# Mutating an antibody Fv against Campylobacter ThiS

The target was the thiamine biosynthesis protein ThiS from Campylobacter.

Target sequence (residues cited without a prefix): MKIKINGEFAEVSEGLSVFEYLEQNGFCLDRVAVEKDGEILSKTLWKATNLSDGKSYEIVEFVGGG

Starting Fv (heavy chain H: and light chain L:, each numbered sequentially): VH: QVQLVQSGAEVKKPGASVKVSCKASGYISKIEQDNWMRQAPGQGLEWMGWIMVYDSDTKYADKFQGRVTFTLDTSISTAYMELSRLRSDDTAVYYCARDIAVGGETKPYWGQGTLVTVSS VL: DVVMTQSPLSLPVTLGQPASISCRSSQSLLASNGNNYLHWYLQKPGQSPQLLIYKASNRDSGVPDRFSGSGSGTDFTLKISRVEAEDVGVYYCMQALGSTSTFGQGTKLEIK

The two are predicted to dock like this:
């Protein structure tokens, strides 16, 4: 299925969680924040939240050290 | 225009604590991470850790674990770094730097630095 | 911990000439997403550090195109094609792959 992530469409497996997407794509979990439809998605919900069609996701990476 | 303004210079005796503030302004964002660094006179930059603004999660460099605490007062857009049991080799300029998400990408902005001098 | 090693530590350069600074990491900074989590900062005399290059090769906004970054894994380079007087200062590489960050020792660039 195609999901809009950071303004672009990405091909993802059906049933893929936010947590699994972050891991599969090499993000450090301590260095990212996630918005779902403009609202911050708590880290505690990442495993319980599947990426879904018709939703918009923003994955924001922090540079660190400044 | 984004600004980070830190509290003024401090002179402390060994064994005391210091609390440095860092107030941010000039932007609207809910996604921010505040980092703290220090630089001893004539030395390079040293990372001390970060605090995640939206959930107050922290990470401290091993060297400072147990002596440093980061806190937030989000009502006034201010982060704090407190360093306890000060030693003379804690004399340094302390910097805050905040990664701020604007337009989908983060960018670090640095405060002006705060000189902390530890002497007897 | 990840150790970052810069070379040279002191870099005198003639105005208008190129400069090159090396940064090596004790561990690979290449993530499975293809990004290298290596950043370059400049601290001009009397100023706070400022970001120049993020993720090895991307210039921060407003950074002149005479600055370029390259490298992958453990070996990274910052190049200045023509050094200008305003480029004087200390250059730091920094790793940010995992939860922590580490700065290199710094490279002091000065005009000879």
């Amino acid at each position: 299925m195609k999901i809009k992530i950071n303004g672009e469409f990405a091909e993802v497996s059906e049933g893929l969680s936010v947590f699994e997407y972050l891991e599969q794509n090499g993000f450090c979990l301590d260095r990212v924040a996630v918005e779902k439809d403009g609202e911050i998605l708590s880290k505690t919900l990442w495993k319980a939240t599947n990426l879904s069609d018709g939703k918009s996701y923003e994955i924001v990476e922090f540079v660190g050290g400044g | 225009q984004v600004q980070l303004v830190q509290s003024g210079a401090e002179v402390k005796k060994p064994g005391a604590s210091v609390k440095v503030s860092c107030k941010a302004s000039g932007y609207i964002s809910k996604i921010e991470q505040d980092n703290w660094m220090r630089q001893a006179p004539g030395q390079g930059l040293e990372w001390m850790g970060w605090i995640m603004v939206y959930d107050s999660d922290t990470k401290y460099a091993d060297k400072f674990q147990g002596r440093v605490t980061f806190t937030l007062d989000t009502s006034i857009s201010t982060a704090y770094m407190e360093l306890s049991r000060l030693r003379s080799d804690d004399t340094a300029v302390y910097y805050c730097a905040r990664d701020i998400a604007v337009g989908g990408e983060t960018k670090p902005y640095w405060g002006q630095g705060t000189l902390v001098t530890v002497s007897s | 911990d990840v150790v970052m090693t810069q070379s040279p530590l002191s870099l005198p350069v003639t105005l208008g000439q190129p400069a090159s600074i090396s940064c090596r990491s004790s561990q690979s900074l290449l993530a499975s997403n293809g990004n290298n989590y290596l950043h370059w900062y400049l601290q001009k005399p009397g100023q706070s550090p400022q970001l120049l290059i993020y993720k090895a090769s991307n210039r921060d906004s407003g950074v002149p195109d005479r600055f370029s970054g390259s490298g992958s894994g453990t070996d990274f380079t910052l190049k200045i094609s023509r050094v200008e007087a305003e480029d004087v200062g200390v250059y730091y590489c920094m790793q940010a792959l995992g939860s922590t960050s580490t700065f290199g020792q710094g490279t002091k660039l000065e005009i000879k």

All structures and binding outcomes here were computed, and none was measured.

## 1. H:I31→F + H:T106→F

H:I31 in CDR-H1 sat against target residues E35, I40, V60 and F62. H:T106 in CDR-H3 touched F62 and hydrogen-bonded to the E61 backbone. With phenylalanine at both positions, predicted binding was weaker than for the starting Fv, which remained the working design.

The candidate could not be placed reliably on the target, so its contacts were unknown. The rings may have crowded the space around F62, but neither mutation could be blamed alone.

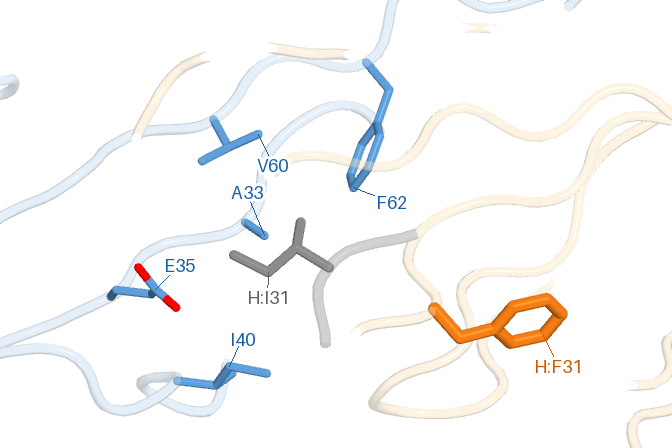
H:I31→F laid onto the earlier pose near A33, E35, I40, V60 and F62, with the old side chain gray, the new one orange and target residues blue. The close-ups each come from a single predicted structure, whose polar contacts are dashed; only those that persist from model to model count as bonds in the text.

## 2. H:Q33→L

H:Q33 in CDR-H1 leaned against F62. Following the change to leucine, predicted affinity was maintained, and the working design kept glutamine.

Leucine still met F62 and also reached R31. The contact with the aromatic ring apparently did not need an amide, since a hydrocarbon of similar size served about as well.

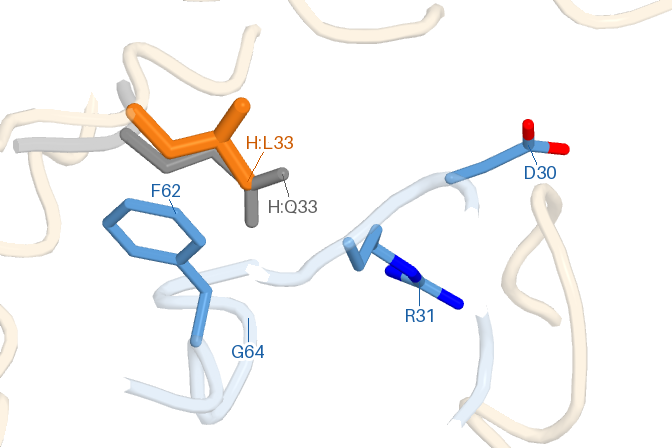
H:Q33→L beside D30, R31, F62 and G64.

## 3. H:A97→Q + L:S32→Y + L:T100→W

H:A97, at the base of CDR-H3, touched the terminal G66. L:S32 in CDR-L1 grazed N25 and G26, and the backbone of L:T100 in CDR-L3 hydrogen-bonded to R31. Against the working design, modelled binding came out a tie, and none of the mutations was kept.

H:Q97 met G64 and bonded to the G65 backbone, L:Y32 stayed peripheral, and L:W100 made no lasting contact. G66 lost touch with H:P108 and H:W110, so gains and losses may have cancelled.

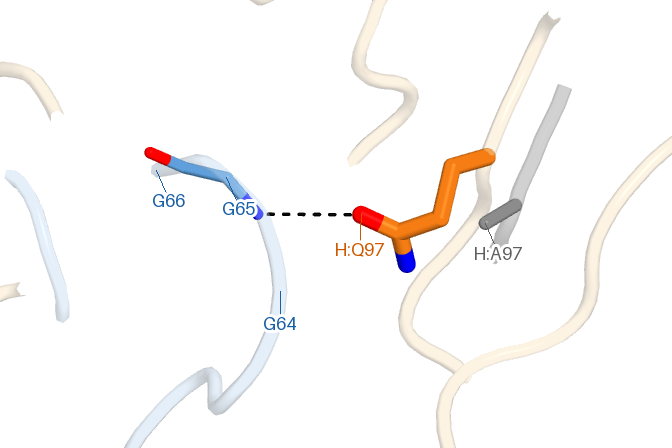
H:A97→Q beside G64, G65 and G66.

## 4. H:N35→L + H:D99→M + L:N33→Y

H:N35 in CDR-H1 lined G64 and G65, bonding to the G65 backbone. H:D99 in CDR-H3 touched F62 and V63 and bonded to the backbone of V63 and G64. L:N33 in CDR-L1 skimmed N25, G26 and F27. The triple mutant was predicted to bind more weakly than the working design and was dropped.

No dependable bound structure emerged. Glycines offer mostly backbone, so a plausible cause was that leucine and methionine could not replace the hydrogen bonds to the target's tail. The tyrosine may also have contributed.

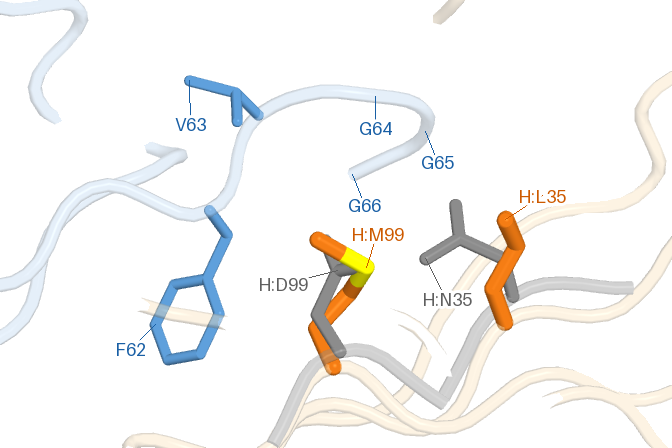
H:D99→M + H:N35→L with target residues F62 through G66.

## 5. H:W50→P + H:P108→T + L:S99→T

H:W50 in CDR-H2 and L:S99 in CDR-L3 both touched D30, the serine with a hydrogen bond. H:P108 in CDR-H3 rested against G66. After these mutations, computed affinity held level, leaving the working design unchanged.

L:T99 preserved the D30 bond and H:T108 still met G66. H:P50 lost steady contact, while H:K59 moved against D30. The tryptophan therefore looked dispensable, at least in this combination.

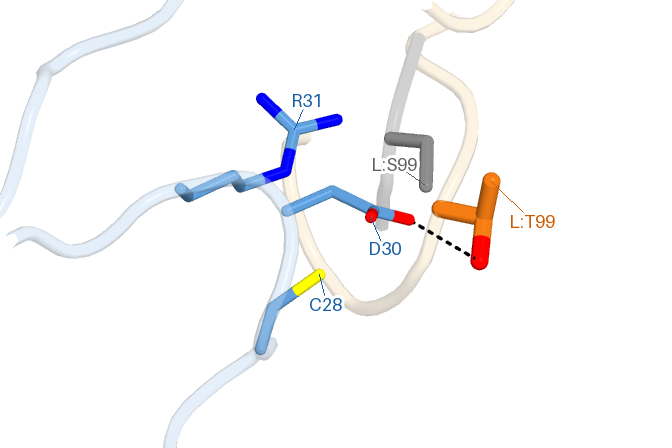
L:S99→T near C28, D30 and R31.

## 6. H:S56→G + L:L97→P

H:S56 in CDR-H2 had no persistent target contact, and L:L97 in CDR-L3 only brushed C28 and R31. Neither candidate nor working design had the advantage in predicted binding, so the pair was set aside.

Both new residues remained on the margins. R31 lost its bond to the L:A96 backbone but gained bonds to H:Q33 and the L:S99 backbone, probably an even exchange.

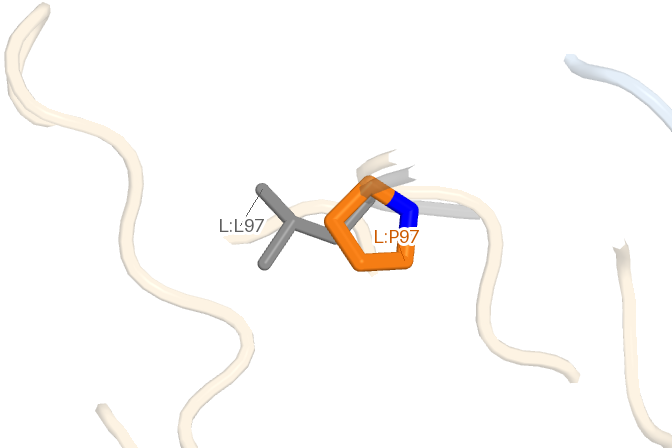
L:L97→P, with no target residue close enough to draw.

## 7. H:D99→E + H:A101→Y

In CDR-H3, H:D99 held the backbone of V63 and G64 and touched F62 and V63, while H:A101 hardly reached V60. Compared with the working design, predicted binding was stronger, and both mutations were carried forward.

H:E99 retained the backbone bonds and extended to G66. H:Y101 lay against V60 and hydrogen-bonded to E58. Framework residues H:W47 and L:Y41 gained bonds to the G64 and G65 backbones, respectively, although H:T106 lost its bond to E61. The longer acid may have seated the tail better while the tyrosine covered more of the neighboring strand, but their contributions were not separated.

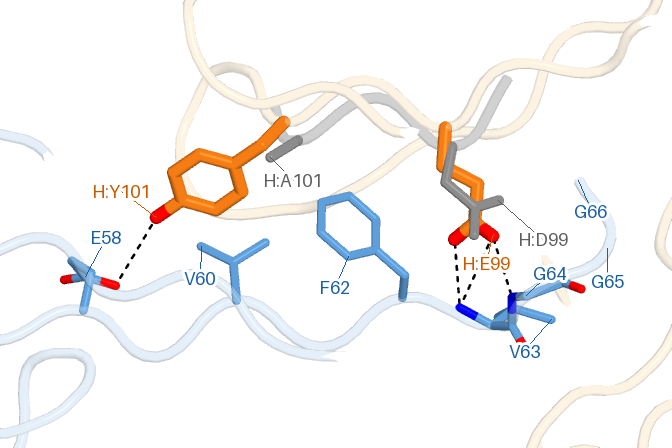
H:D99→E + H:A101→Y with E58, V60 and F62 through G66.

## 8. H:N35→D

In the updated working design, H:N35 still lay alongside G64 and G65. With aspartate there, predicted affinity decreased, so asparagine stayed.

Aspartate touched the same glycines, but H:W47 lost its bond to G64 and L:N33 let go of G26. New contacts elsewhere, including a salt bridge from H:D55 to K43, evidently did not compensate. Because the two side chains are nearly identical in shape, the likely cost was enclosing another negative charge near H:E99 and the target's C-terminus.

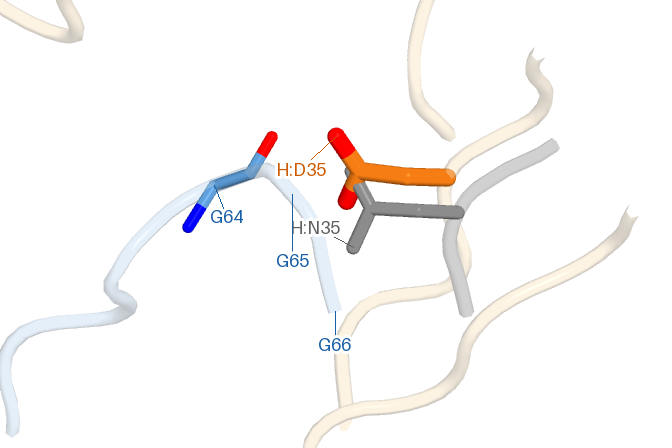
H:N35→D beside G64, G65 and G66.

## 9. H:D55→N

H:D55 in CDR-H2 made no stable contact with the target. In modelled binding, the advantage went to the asparagine candidate, which became the working design.

H:N55 only grazed K43, but its neighbor H:Y54 gained a hydrogen bond to the K43 backbone. A close approach between the like charges of H:D57 and D30 also disappeared. Neutralizing one acid probably let this loop settle more comfortably against the target.

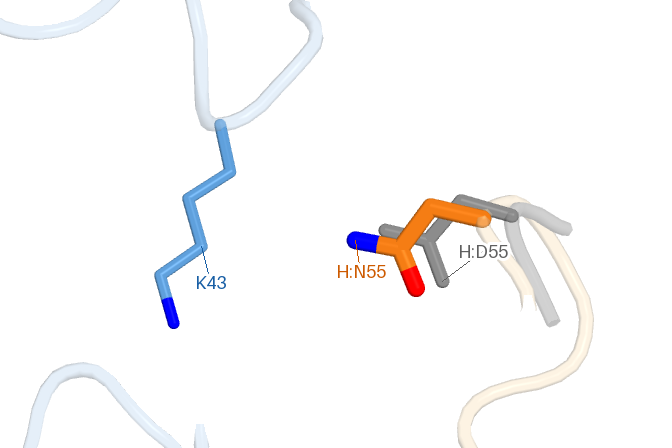
H:D55→N near K43.

## 10. H:I28→T + H:G104→K + H:E105→R

H:I28 in CDR-H1, like H:G104 and H:E105 in CDR-H3, had no regular partner on the target. Following the three mutations, predicted affinity increased over the working design, and all were adopted.

The new residues made no steady contacts either. L:M94 gained contact with G64 and H:I31 lost contact with A33, which hardly explained the result. Longer-range electrostatics was one possibility, since the target sequence is acidic overall and CDR-H3 had become more positive.

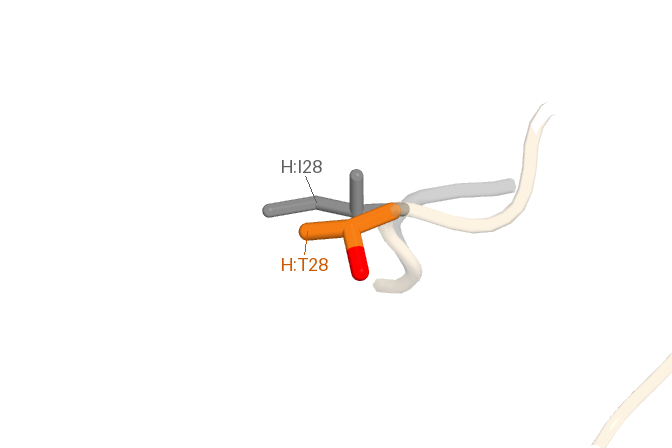
H:I28→T, with no target residue within drawing range.

## 11. H:I31→Y + H:Q33→W

H:I31 occupied the patch formed by E35, I40, V60 and F62, with H:Q33 also against F62. With aromatics at both positions, binding was predicted to be far weaker than for the working design, and the candidate was discarded.

H:Y31 added contact with A33 and a hydrogen bond to E35, while H:W33 reached R31 and G64. However, H:N35 lost both glycines and H:W47 lost its G64 bond. The bulky rings seemed to gain local contact at the expense of the tail's fit.

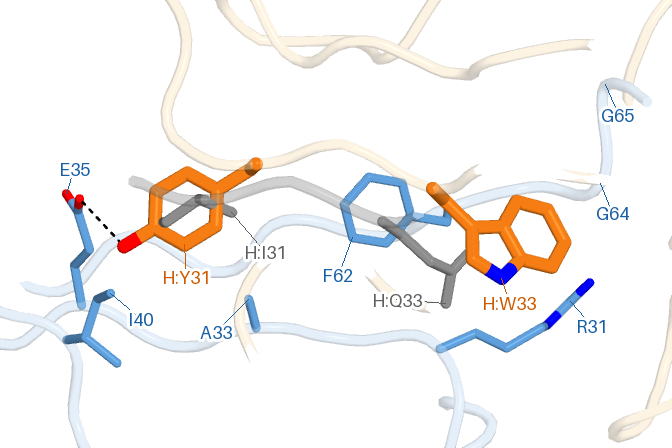
H:I31→Y + H:Q33→W among R31, A33, E35, I40, F62, G64 and G65.

## 12. H:I31→A + H:Y54→F + H:E99→G

H:I31 covered its largely hydrophobic patch, H:Y54 in CDR-H2 touched I40 and bonded to the K43 backbone, and H:E99 gripped the tail. Computed affinity fell sharply after these substitutions, so the working design stood.

H:A31 reached only V60, H:F54 met A33 instead of its former partners, and H:G99 merely brushed G66, without the bonds to V63 and G64. Stripping several anchors at once probably caused the large drop, though their shares were unknown.

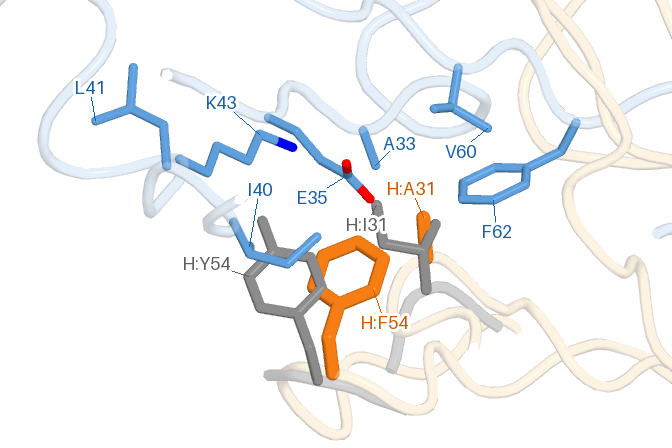
H:I31→A + H:Y54→F with A33, E35, I40, L41, K43, V60 and F62.

## 13. H:I31→L

This candidate exchanged only H:I31, which touched E35, I40, V60 and F62, for its isomer. The predicted binding advantage lay with the working design, and isoleucine was retained.

Leucine kept E35 and I40 but lost V60 and F62. The bonds from H:W47 to G64 and from H:Y54 to K43 also went. Since size and hydrophobicity hardly changed, isoleucine's branching close to the backbone likely mattered for spanning the patch.

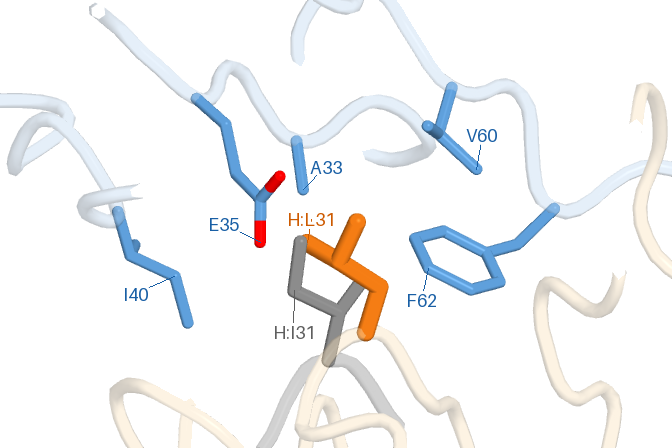
H:I31→L with A33, E35, I40, V60 and F62.

## 14. H:Q33→M + L:Y54→V

H:Q33 rested on F62, and framework residue L:Y54 made glancing contact with V63. Predicted binding was about equivalent to that of the working design, and neither mutation was taken up.

H:M33 touched R31 and F62, as leucine had, while L:V54 had no consistent contact. This again suggested that H:33 tolerated medium-sized, nonaromatic side chains.

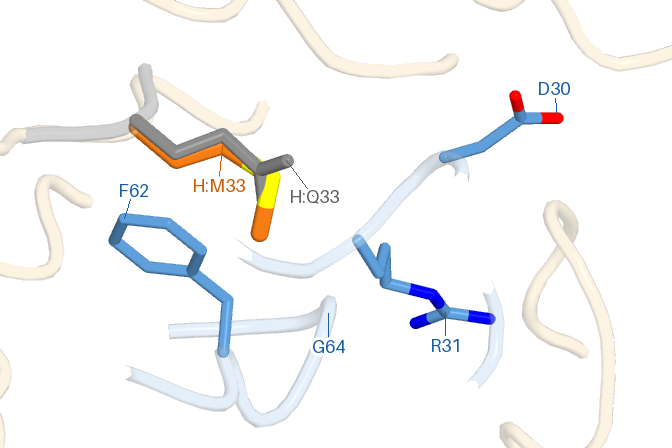
H:Q33→M beside D30, R31, F62 and G64.

## 15. H:E32→W + H:T106→I + L:Y37→R

H:E32 in CDR-H1 skimmed F62, H:T106 sat against it, and L:Y37 in CDR-L1 touched and hydrogen-bonded to E61. Relative to the working design, modelled affinity decreased greatly, and the set was rejected.

H:W32 still hardly met F62, while H:I106 spread across V60, E61 and F62. L:R37 bonded to the G26 backbone and formed a salt bridge with E61, but the existing bridge from L:K55 vanished. H:W47 and H:W110 also lost their hold on the tail. Arginine may simply have displaced lysine while the combined changes loosened the tail.

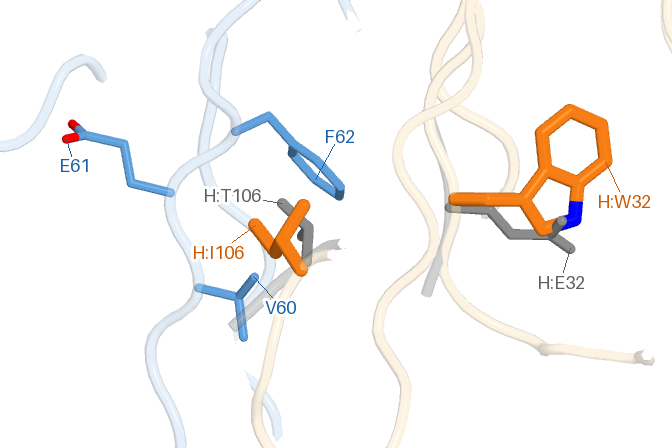
H:T106→I + H:E32→W near V60, E61 and F62.

## 16. L:A96→G

L:A96 in CDR-L3 hydrogen-bonded to R31 through its backbone. The glycine candidate tied with the working design in predicted binding and was not carried forward.

The bond survived, and L:M94 picked up contact with V63. A main-chain interaction presumably had little need for the methyl group.

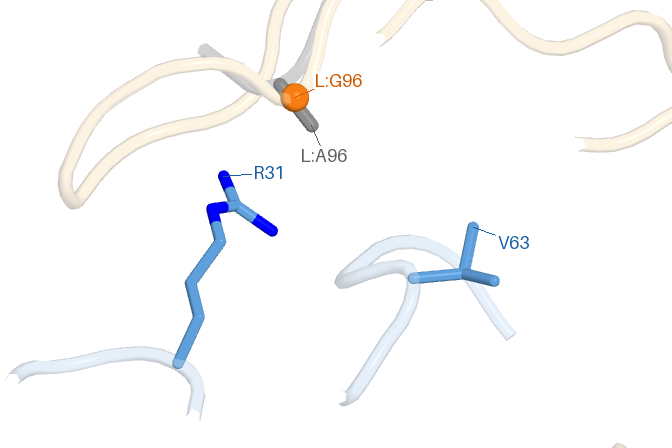
L:A96→G with R31 and V63.

## 17. H:W50→H + L:S99→E

H:W50 and L:S99 both lay against D30, with the serine supplying a hydrogen bond. This pair gave weaker predicted binding than the working design and was left behind.

H:H50 kept contact with D30 and bonded to its backbone, whereas L:E99 lost serine's bond and brought a negative charge close to that acid. Repulsion was the likelier explanation, particularly as candidate 5 had tolerated losing the tryptophan, although neither mutation was tested alone.

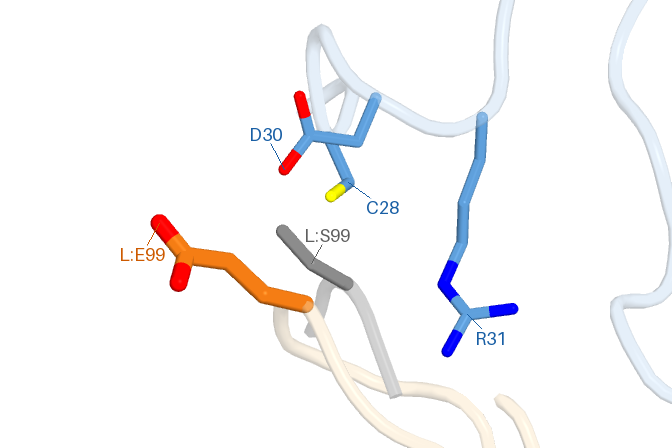
L:S99→E near C28, D30 and R31.

## 18. L:S99→H + L:T100→Q

L:S99 bonded to D30, and the L:T100 backbone bonded to R31. After both were replaced, computed affinity decreased, and the working design was kept.

The new residues only grazed R31, and neither bond remained, though H:K59 gained a salt bridge to D30. Candidate 3 had lost the L:T100 bond without a net penalty, which tentatively pointed to the missing hydroxyl at L:99 as the greater cost.

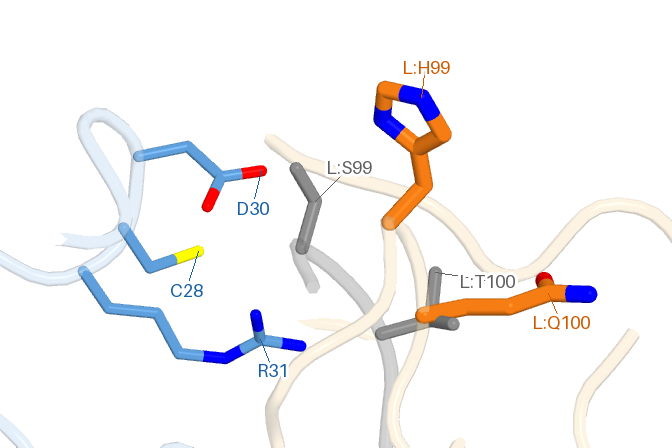
L:S99→H + L:T100→Q near C28, D30 and R31.

## The final design and what the predictions favored

The best design overall was candidate 10: VH: QVQLVQSGAEVKKPGASVKVSCKASGYTSKIEQDNWMRQAPGQGLEWMGWIMVYNSDTKYADKFQGRVTFTLDTSISTAYMELSRLRSDDTAVYYCAREIYVGKRTKPYWGQGTLVTVSS VL: DVVMTQSPLSLPVTLGQPASISCRSSQSLLASNGNNYLHWYLQKPGQSPQLLIYKASNRDSGVPDRFSGSGSGTDFTLKISRVEAEDVGVYYCMQALGSTSTFGQGTKLEIK

It carried H:I28→T + H:D55→N + H:D99→E + H:A101→Y + H:G104→K + H:E105→R. Its predicted binding was far stronger than that of the starting Fv, and its interface was modelled with confidence.

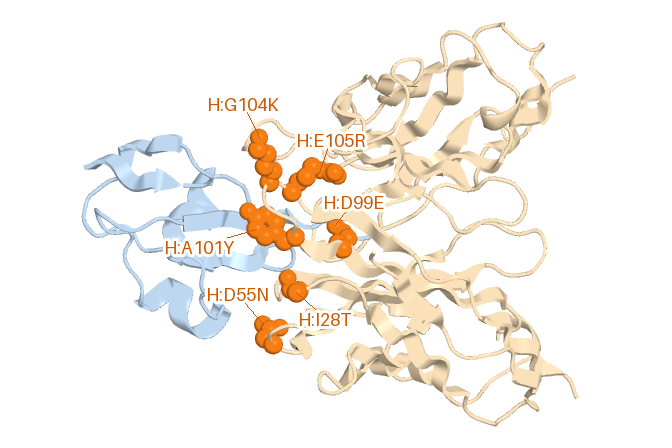
The whole final complex, with the target pale blue, the binder pale orange and side chains that differ from the start as orange spheres.

The predictions favored a pocket between the two chains that supplied hydrogen bonds to the backbone of the target's tail, V63 through G66. H:E99, H:W47 and L:Y41 provided such bonds, with neutral H:N35 alongside. On the neighboring surface, isoleucine at H:31 best spanned I40, V60 and F62. H:Y101, introduced together with H:E99, offered a ring to V60 and a hydrogen bond to E58, while L:Y37 and L:K55 paired with E61.

At D30 and R31, the favored arrangement was a small hydroxyl side chain at L:99, supported by backbone bonds from CDR-L3. Around the rim, the predictions preferred neutral asparagine at H:55 and possibly positive charge at H:104 and H:105.

The changes to avoid were acids at H:35 or L:99, a different shape at H:31, and loss of the hydrogen-bonding side chain at H:99, although only H:N35→D and H:I31→L were tested singly. Combinations that placed large aromatics around F62 also fared poorly in predicted binding, even when they added local contacts.